# Nanobody mutations against a GIY-YIG nuclease family protein

Target, a GIY-YIG nuclease family protein from Hyphomicrobiales: MDWSEFTAVADMKVTGDGNGIHVSITDVVSAQLTETVYVWLDGSGNALRIGTSKPKVSKRLLQYNRYINKALAGLGGGTPLWEANAWLDLVREQTLTAVVHQPPEIATVAGMVRPHLDIERLLIQQLNPRLNRSRR

Starting nanobody, numbered sequentially: QVQLQESGGGLVQAGGSLRLSCAASGRDVSKFNMAWFRQTPGKEREFVAAIIRSTGKLLYADSVKGRLTISRGNAKNTVSLQMNVLKPDDTAVYYCAAIESSPNFSTFYWGQGTQVTVSS

Modelled complex:
């Protein structure tokens, strides 16, 4: 996959004690983008998770801190434990990078639309990322 | 590489206006996300405004919407920040930034900063 239309915006690393994950924003300007497609990439550029954000992409990406670490700590949350462990195993081996794309608006019969949701769906179909819970 | 030099800072009374300018050399401003940040002592740099390279979209921090306007002069290779209805809370060092974005990382190039002081 050619990621040249995407921009690095965040990384995910293992915490200092090795038992959690930590997402940090690496581009505070791109983090302000709305109506976006984002992709978590491994160190080789393979897509691990594709998602969207209607609000600022930073809000969505930072939610990974809360959801994953709560699951790892046995405190519940929206992330299944198997998925939280998969994220943890990955960051123990490498830094993960979130890349973001804000598509241009396109004209439709109903007005201008930014097709971030359609792009997400198509990319999931094309790449079948390991950690997409919505691919079914 | 790109070098950035800010100008136009100074002392202004509350309610007044200033126009900051950022001159870029080495590369075209059109190839970067261009942004203004500001910093007060003891705090981290705060995002103020940006122009997104790919779309030309203008982004503003909520605290400055309607009062500050970012613009780009491609012919002069400059980025400007028009600052209106200034408040004492706008007192800060203002930095121009050029952000070179890629799928691997983003690199921030910073100017030296220009002081804006708003007296009550």
């Amino acid at each position: 996959m050619d990621w040249s239309e995407f921009t690095a915006v965040a990384d995910m690393k293992v915490t200092g004690d090795g038992n959690g994950i930590h997402v940090s924003i690496t581009d505070v300007v791109s983090a302000q983008l709305t109506e976006t497609v984002y992709v978590w990439l491994d160190g080789s550029g393979n897509a691990l998770r594709i998602g969207t954000s209607k609000p600022k992409v930073s809000k969505r990406l930072l939610q990974y801190n809360r959801y994953i670490n709560k699951a790892l700590a046995g405190l519940g949350g929206g992330t299944p434990l198997w998925e939280a462990n998969a994220w943890l195993d990955l960051v123990r081996e490498q830094t993960l990078t979130a890349v973001v794309h804000q598509p241009p608006e396109i004209a439709t019969v109903a007005g201008m639309v930014r097709p971030h949701l359609d792009i997400e769906r198509l990319l999931i179909q094309q790449l079948n990322p390991r950690l997409n819970r919505s691919r079914r | 590489q790109v070098q950035l030099q800010e100008s136009g800072g100074g002392l202004v009374q509350a309610g007044g206006s200033l126009r900051l300018s950022c001159a870029a050399s080495g590369r075209d401003v059109s190839k970067f996300n261009m942004a203004w940040f500001r910093q007060t002592p003891g705090k981290e740099r705060e995002f103020v405004a940006a122009i997104i390279r790919s779309t030309g979209k203008l982004l503003y921090a909520d605290s400055v919407k309607g009062r500050l306007t970012i613009s780009r002069g491609n012919a002069k290779n400059t980025v400007s920040l028009q600052m209106n209805v200034l408040k004492p809370d706008d007192t800060a060092v203002y930095y121009c930034a050029a952000i070179e974005s890629s799928p691997n990382f983003s690199t921030f190039y910073w100017g030296q900063g220009t002081q804006v002081t708003v007296s009550s």

All structures and binding outcomes here are computed predictions, not measurements.

## Candidate 1

Problem: Would mutating asparagine 33 to threonine (CDR1) and leucine 59 to isoleucine (CDR2) make predicted binding worse or better?

Solution: Much worse, so the starting nanobody remains the reference. Asn33 only grazes target Ser30, and Leu59 target Val29, Gln32 and Leu33. Such light contacts do not explain why the candidate cannot be placed reliably.

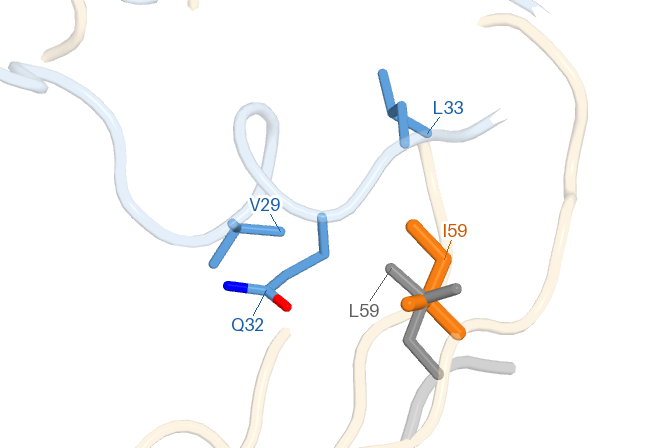
Leucine 59 to isoleucine near target Val29, Gln32 and Leu33, with the old side chain gray, the new orange and target residues blue. Here and below, any dashes link polar atoms that lie close in one sampled model; the text counts only contacts that most of the models share.

## Candidate 2

Problem: Is lysine 57 to threonine (CDR2) with phenylalanine 108 to tyrosine (CDR3) predicted to strengthen binding, weaken it or change nothing?

Solution: Strengthen it; this becomes the reference. Thr57 removes a positive charge near target Arg114 and hydrogen-bonds to Gln102. Phe108 packs against target Asp27 and Val28; Tyr108 packs against Asp27 and Val29, adding hydrogen bonds to Asp27 and the Val28 and Val29 backbone. Either mutation could explain the gain.

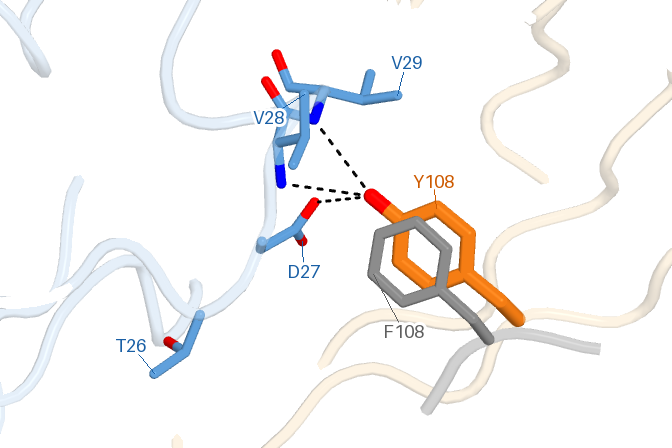
Phenylalanine 108 to tyrosine beside target Asp27, Val28 and Val29.

## Candidate 3

Problem: Do serine 54 to arginine and threonine 57 to valine (CDR2), with isoleucine 99 to valine (CDR3), favour or disfavour modelled binding?

Solution: They favour it, and all are kept. Position 54, previously without steady contact, gains a salt bridge to target Glu5, perhaps offsetting position 57's lost hydrogen bond to Gln102. Val99, like isoleucine, only brushes target Asp27 and Val29.

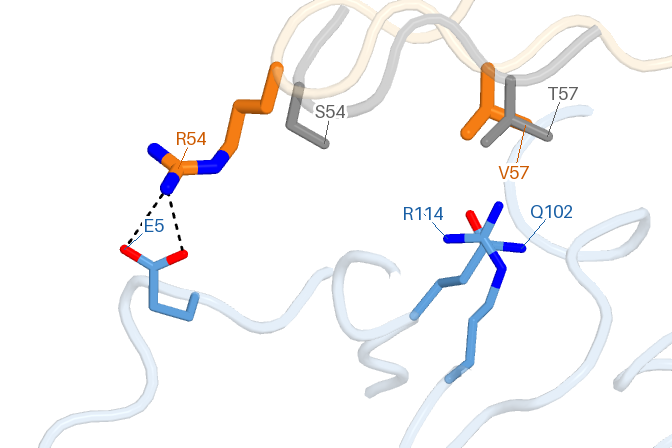
Threonine 57 to valine and serine 54 to arginine, with target Glu5, Gln102 and Arg114.

## Candidate 4

Problem: Do serine 101 to glycine and tyrosine 108 to asparagine, both in CDR3, cost any predicted binding?

Solution: Yes, so the reference stays. Gly101 gives up serine's packing against target Thr7 and hydrogen bond to Asp27. Asn108 bonds to the target backbone at Thr26 and Val28 but loses Asp27 and Val29. The binder's framework residues Phe37 and Phe47 also lose Val29.

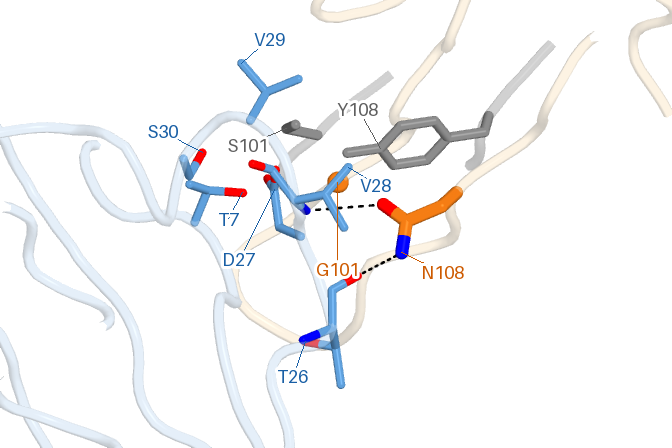
Tyrosine 108 to asparagine and serine 101 to glycine, with target Thr7 and Thr26 through Ser30.

## Candidate 5

Problem: Would proline 103 to isoleucine and phenylalanine 105 to lysine, both in CDR3, make modelled binding worse or better?

Solution: Neither; the reference stands. Pro103 rests against target Trp3 and Ser4, and Ile103 against Trp3, Leu41 and Val99, so this greasy patch seems to accept either. Position 105 hardly reaches target Ala8 before or after.

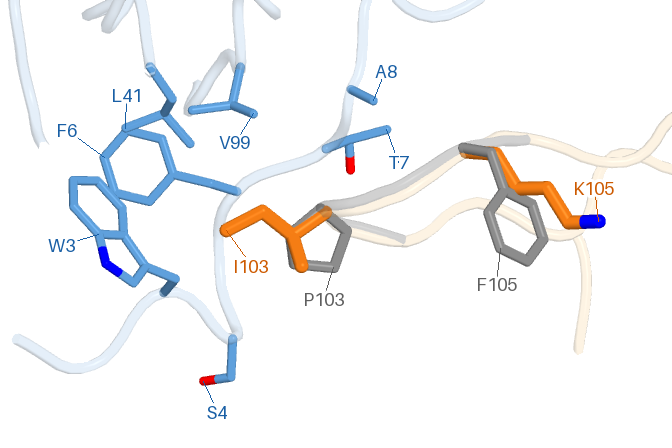
Proline 103 to isoleucine and phenylalanine 105 to lysine, with target Trp3, Ala8, Leu41 and Val99.

## Candidate 6

Problem: Classify serine 101 to glutamine with proline 103 to leucine by predicted binding: stronger, weaker or unchanged.

Solution: Weaker, so neither is kept. Gln101 retains target Thr7 and Asp27 and adds a hydrogen bond to Ser30. Leu103 keeps target Trp3, trading Ser4 for Val99. These contacts do not account for the loss.

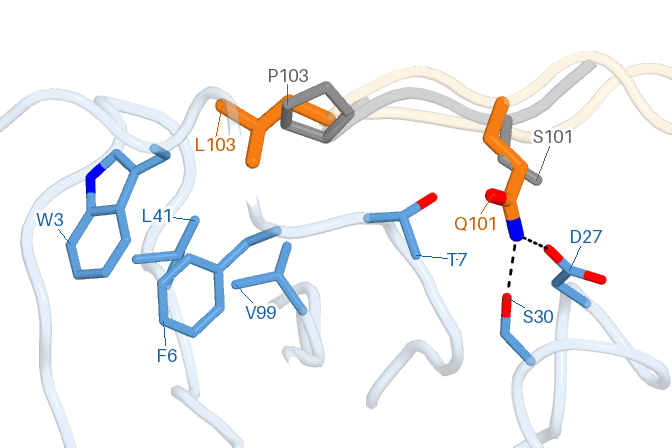
Proline 103 to leucine and serine 101 to glutamine, with target Trp3, Thr7, Asp27, Ser30 and Val99.

## Candidate 7

Problem: Do serine 101 to proline and tyrosine 108 to arginine favour predicted binding or disfavour it?

Solution: They strongly disfavour it and are dropped. No dependable pose emerges. Proline cannot donate serine's hydrogen bond to target Asp27, and flexible, charged arginine may substitute poorly for a ring against Val29.

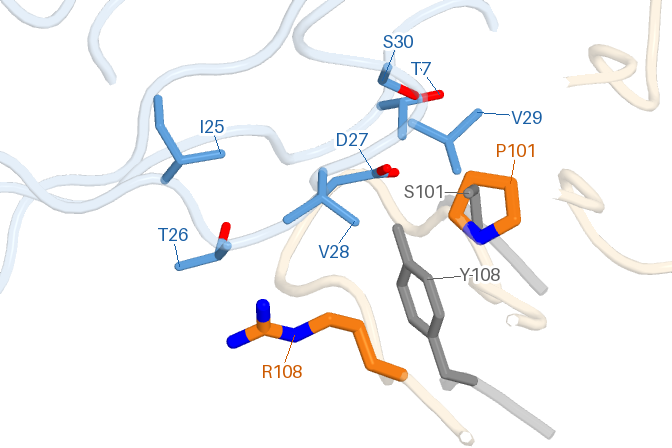
Tyrosine 108 to arginine and serine 101 to proline, with target Thr7, Asp27 and Val29.

## Candidate 8

Problem: Is any modelled binding lost with isoleucine 52 to glutamate (CDR2), proline 103 to glutamine and serine 106 to tyrosine (CDR3)?

Solution: Yes, a great deal; the reference stays. The pose shifts, and binder Phe37 and Phe47 lose target Val29. Glu52 puts a charge against nonpolar target Val29 and Leu33, probably a poor match. Gln103 leaves target Trp3 for Thr97 and the Asp42 backbone, while Tyr106 abandons serine's hydrogen bond to Asp27 and lies against Thr26.

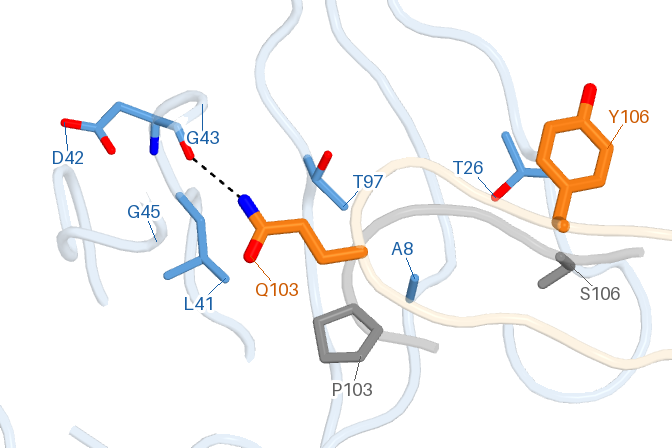
Proline 103 to glutamine and serine 106 to tyrosine, models overlaid, with target Thr26, Asp42 and Thr97.

## Candidate 9

Problem: Would asparagine 33 to aspartate and phenylalanine 105 to leucine worsen or improve predicted binding?

Solution: Neither, and the reference is unchanged. Asp33 loses faint contacts with target Val29 and Ser30, and Leu105 still just skims Ala8. Binder Ser101 loses its hydrogen bond to target Asp27, hinting that this bond is dispensable.

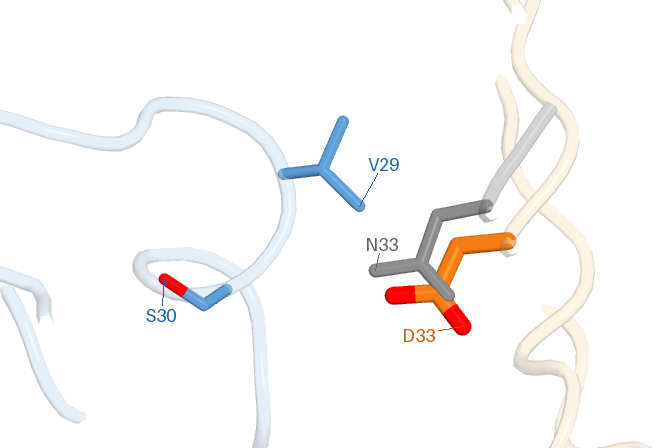
Asparagine 33 to aspartate near target Val29 and Ser30.

## Candidate 10

Problem: Is the prediction stronger, weaker or unchanged binding for leucine 59 to aspartate, phenylalanine 105 to leucine and tyrosine 108 to alanine?

Solution: Far weaker; none is kept. The pose is uncertain. Leu105 appears in a tolerated candidate, so suspicion falls on replacing Leu59, which packs against target Gln32, and on stripping away Tyr108's ring and hydroxyl.

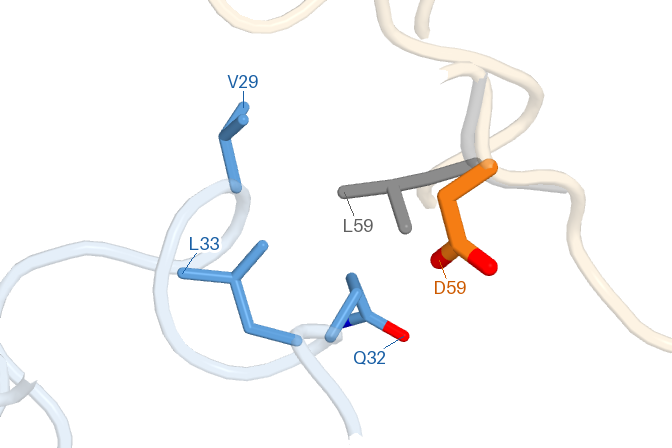
Leucine 59 to aspartate, models overlaid, near target Val29, Gln32 and Leu33.

## Candidate 11

Problem: Does modelled binding benefit or suffer from serine 101 to arginine and asparagine 104 to tryptophan (CDR3)?

Solution: It suffers greatly, and both are discarded. Arg101 keeps target Thr7 but swaps Asp27 for the Ser4 and Phe6 backbone. Position 104 goes from grazing target Ala8 to packing against Gly45. Binder Ser102 loses its backbone hydrogen bond with target Ala8, suggesting that the added bulk displaces the loop.

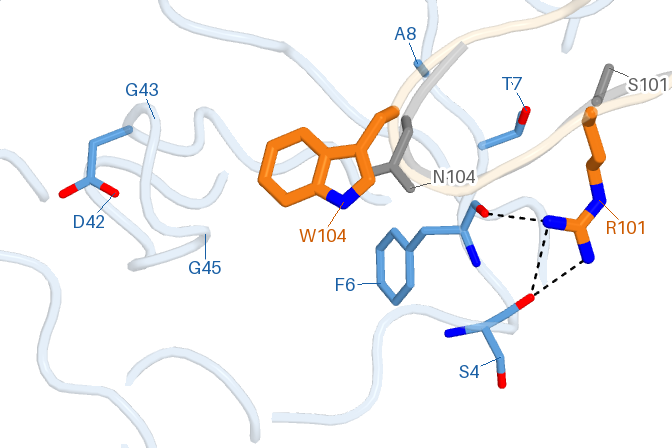
Serine 101 to arginine and asparagine 104 to tryptophan, with target Ser4, Phe6, Ala8 and Gly45.

## Candidate 12

Problem: Do serine 102 to tyrosine (CDR3) and tyrosine 108 to isoleucine carry a predicted binding cost?

Solution: Yes, a large one; the reference holds. The candidate has no trustworthy pose. Tyr102 might crowd the backbone pairing with target Ala8, and Ile108 has no hydroxyl to offer Asp27.

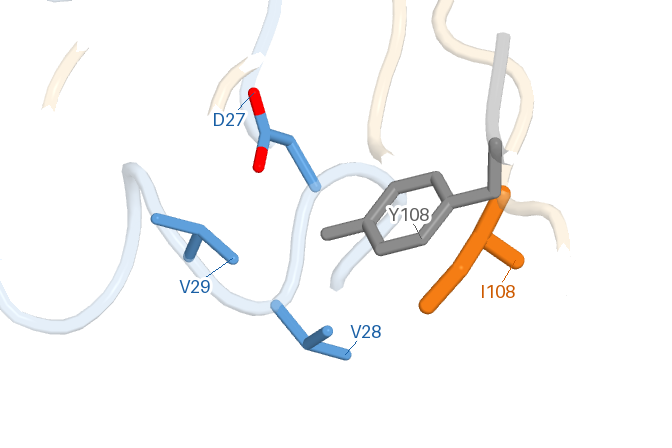
Tyrosine 108 to isoleucine beside target Asp27, Val28 and Val29.

## Candidate 13

Problem: Would arginine 54 to lysine, valine 57 to isoleucine and serine 106 to isoleucine make predicted binding worse or better?

Solution: Much worse, so none carries forward. Lys54 preserves the salt bridge to target Glu5, and position 57 remains marginal. Ile106 packs against target Ala8 and Asp27 but cannot replace serine's hydrogen bond to Asp27, a plausible cause. Binder Tyr108 also stops packing against target Val29.

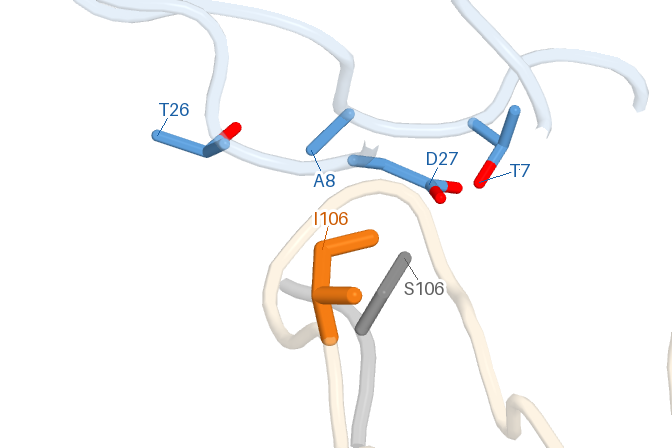
Serine 106 to isoleucine beside target Ala8 and Asp27.

## Candidate 14

Problem: Sort arginine 54 to tyrosine, proline 103 to aspartate and tyrosine 108 to arginine by modelled binding: stronger, weaker or unchanged.

Solution: Far weaker; the reference remains. No reliable pose is found. Tyr54 cannot form a salt bridge with target Glu5, while the other mutations introduce charges where the reference packs against Trp3 and Val29. Their effects cannot be separated.

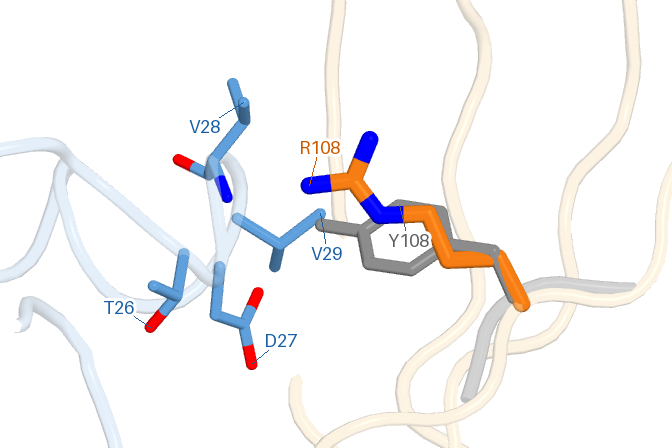
Tyrosine 108 to arginine, models overlaid, with target Thr26 through Val29.

## Candidate 15

Problem: Do arginine 54 to glycine and serine 101 to proline favour or disfavour predicted binding?

Solution: They favour it, giving a new reference. Gly54 forfeits the salt bridge to target Glu5, and Pro101 keeps Thr7 but loses the hydrogen bond to Asp27. Contacts do not explain the gain, though proline may stiffen CDR3 usefully. Arg108 now looks the likelier culprit in candidate 7.

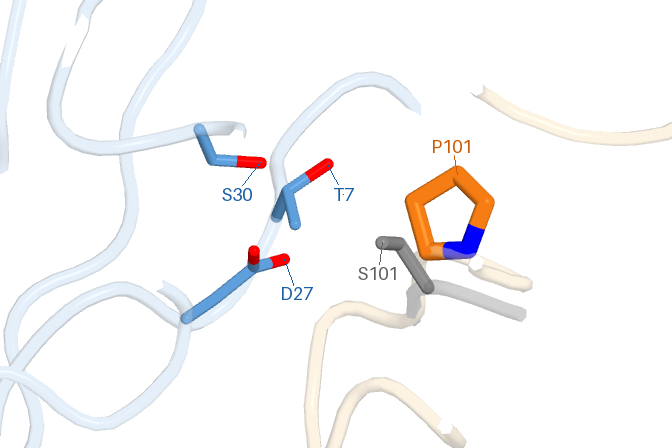
Serine 101 to proline near target Thr7, Asp27 and Ser30.

## Candidate 16

Problem: Do serine 30 to aspartate (CDR1), glycine 54 to serine and valine 57 to isoleucine cost any modelled binding?

Solution: Yes, and they are set aside. Binder positions 30 and 54 have no lasting target contact either way, and position 57 still only brushes target Gln102 and Arg114. The contacts leave this loss unexplained.

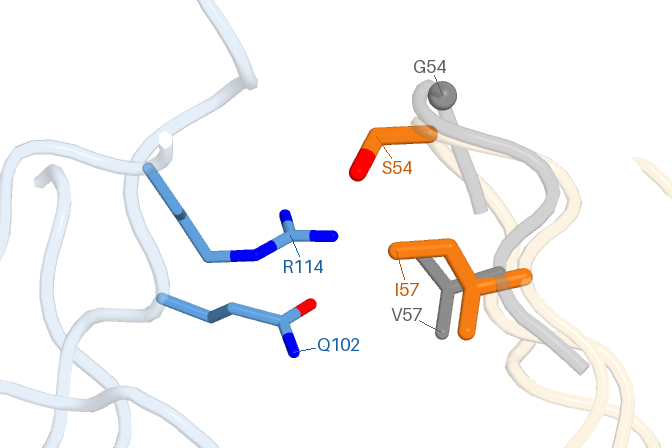
Valine 57 to isoleucine and glycine 54 to serine, with target Gln102 and Arg114.

## Candidate 17

Problem: Would serine 102 to alanine and tyrosine 108 to glycine leave predicted binding worse or better?

Solution: Much worse; the reference is retained. Ala102 preserves the backbone bond with target Ala8, whereas Gly108 loses all of tyrosine's contacts, making it the likelier cause. New packing by binder Asn33, Val99 and Trp110 on target Val28 or Val29 apparently cannot compensate.

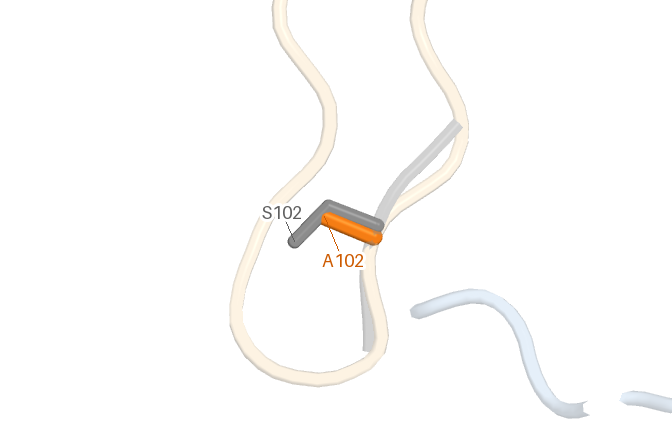
Serine 102 to alanine, with no target residue close enough to draw.

## Candidate 18

Problem: Are proline 103 to phenylalanine and tyrosine 108 to arginine predicted to give stronger, weaker or unchanged binding?

Solution: Far weaker, so both are dropped. As in every candidate with Arg108, the pose is unreliable, so whether Phe103 could take proline's place against target Trp3 remains unknown.

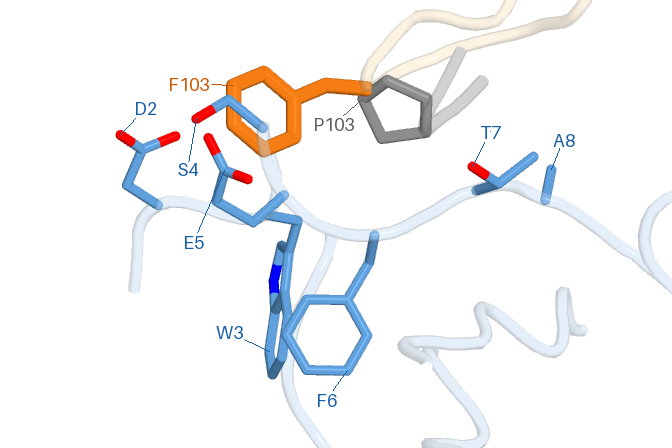
Proline 103 to phenylalanine, models overlaid, with target Asp2 through Ala8.

## What the predictions favor

Candidate 15 is the best design, predicted to bind far better than the start, with a confidently modelled interface. It carries Gly54, Val57, Val99, Pro101 and Tyr108.

Final sequence: QVQLQESGGGLVQAGGSLRLSCAASGRDVSKFNMAWFRQTPGKEREFVAAIIRGTGVLLYADSVKGRLTISRGNAKNTVSLQMNVLKPDDTAVYYCAAVEPSPNFSTYYWGQGTQVTVSS

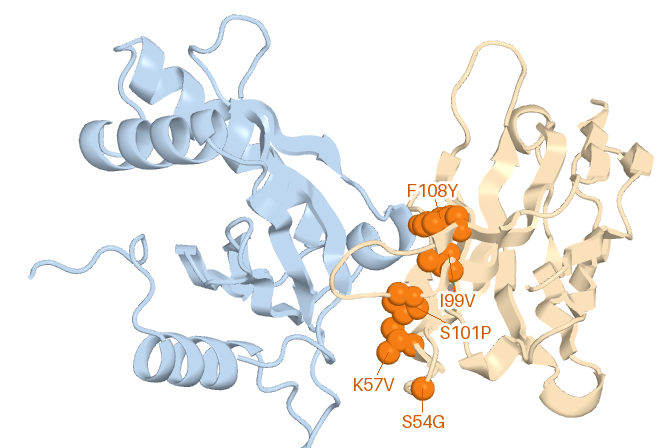
The final complex, with the target pale blue, the binder pale orange and mutated side chains as orange spheres.

The predictions favor nonpolar cover for the target's helix: binder Phe37 and Phe47 on Val28, Val29 and Gln32, Ile52 on Leu33, and Leu59 on Gln32. At target Asp27 they favor hydroxyls, from small Ser106 and aromatic Tyr108. Every candidate replacing Tyr108 fares worse, though always alongside other mutations.

In the rest of CDR3, they favor compact Pro101 against target Thr7, a small residue at 102 preserving the backbone bond to Ala8, and proline or isoleucine at 103 against Trp3. Position 105 seems permissive, and the salt bridge to target Glu5 is optional. The models argue against long side chains at binder position 101, bulk at 102 or 106, and charges at 52, 59, 103 or 108, although these warnings all come from combined mutations.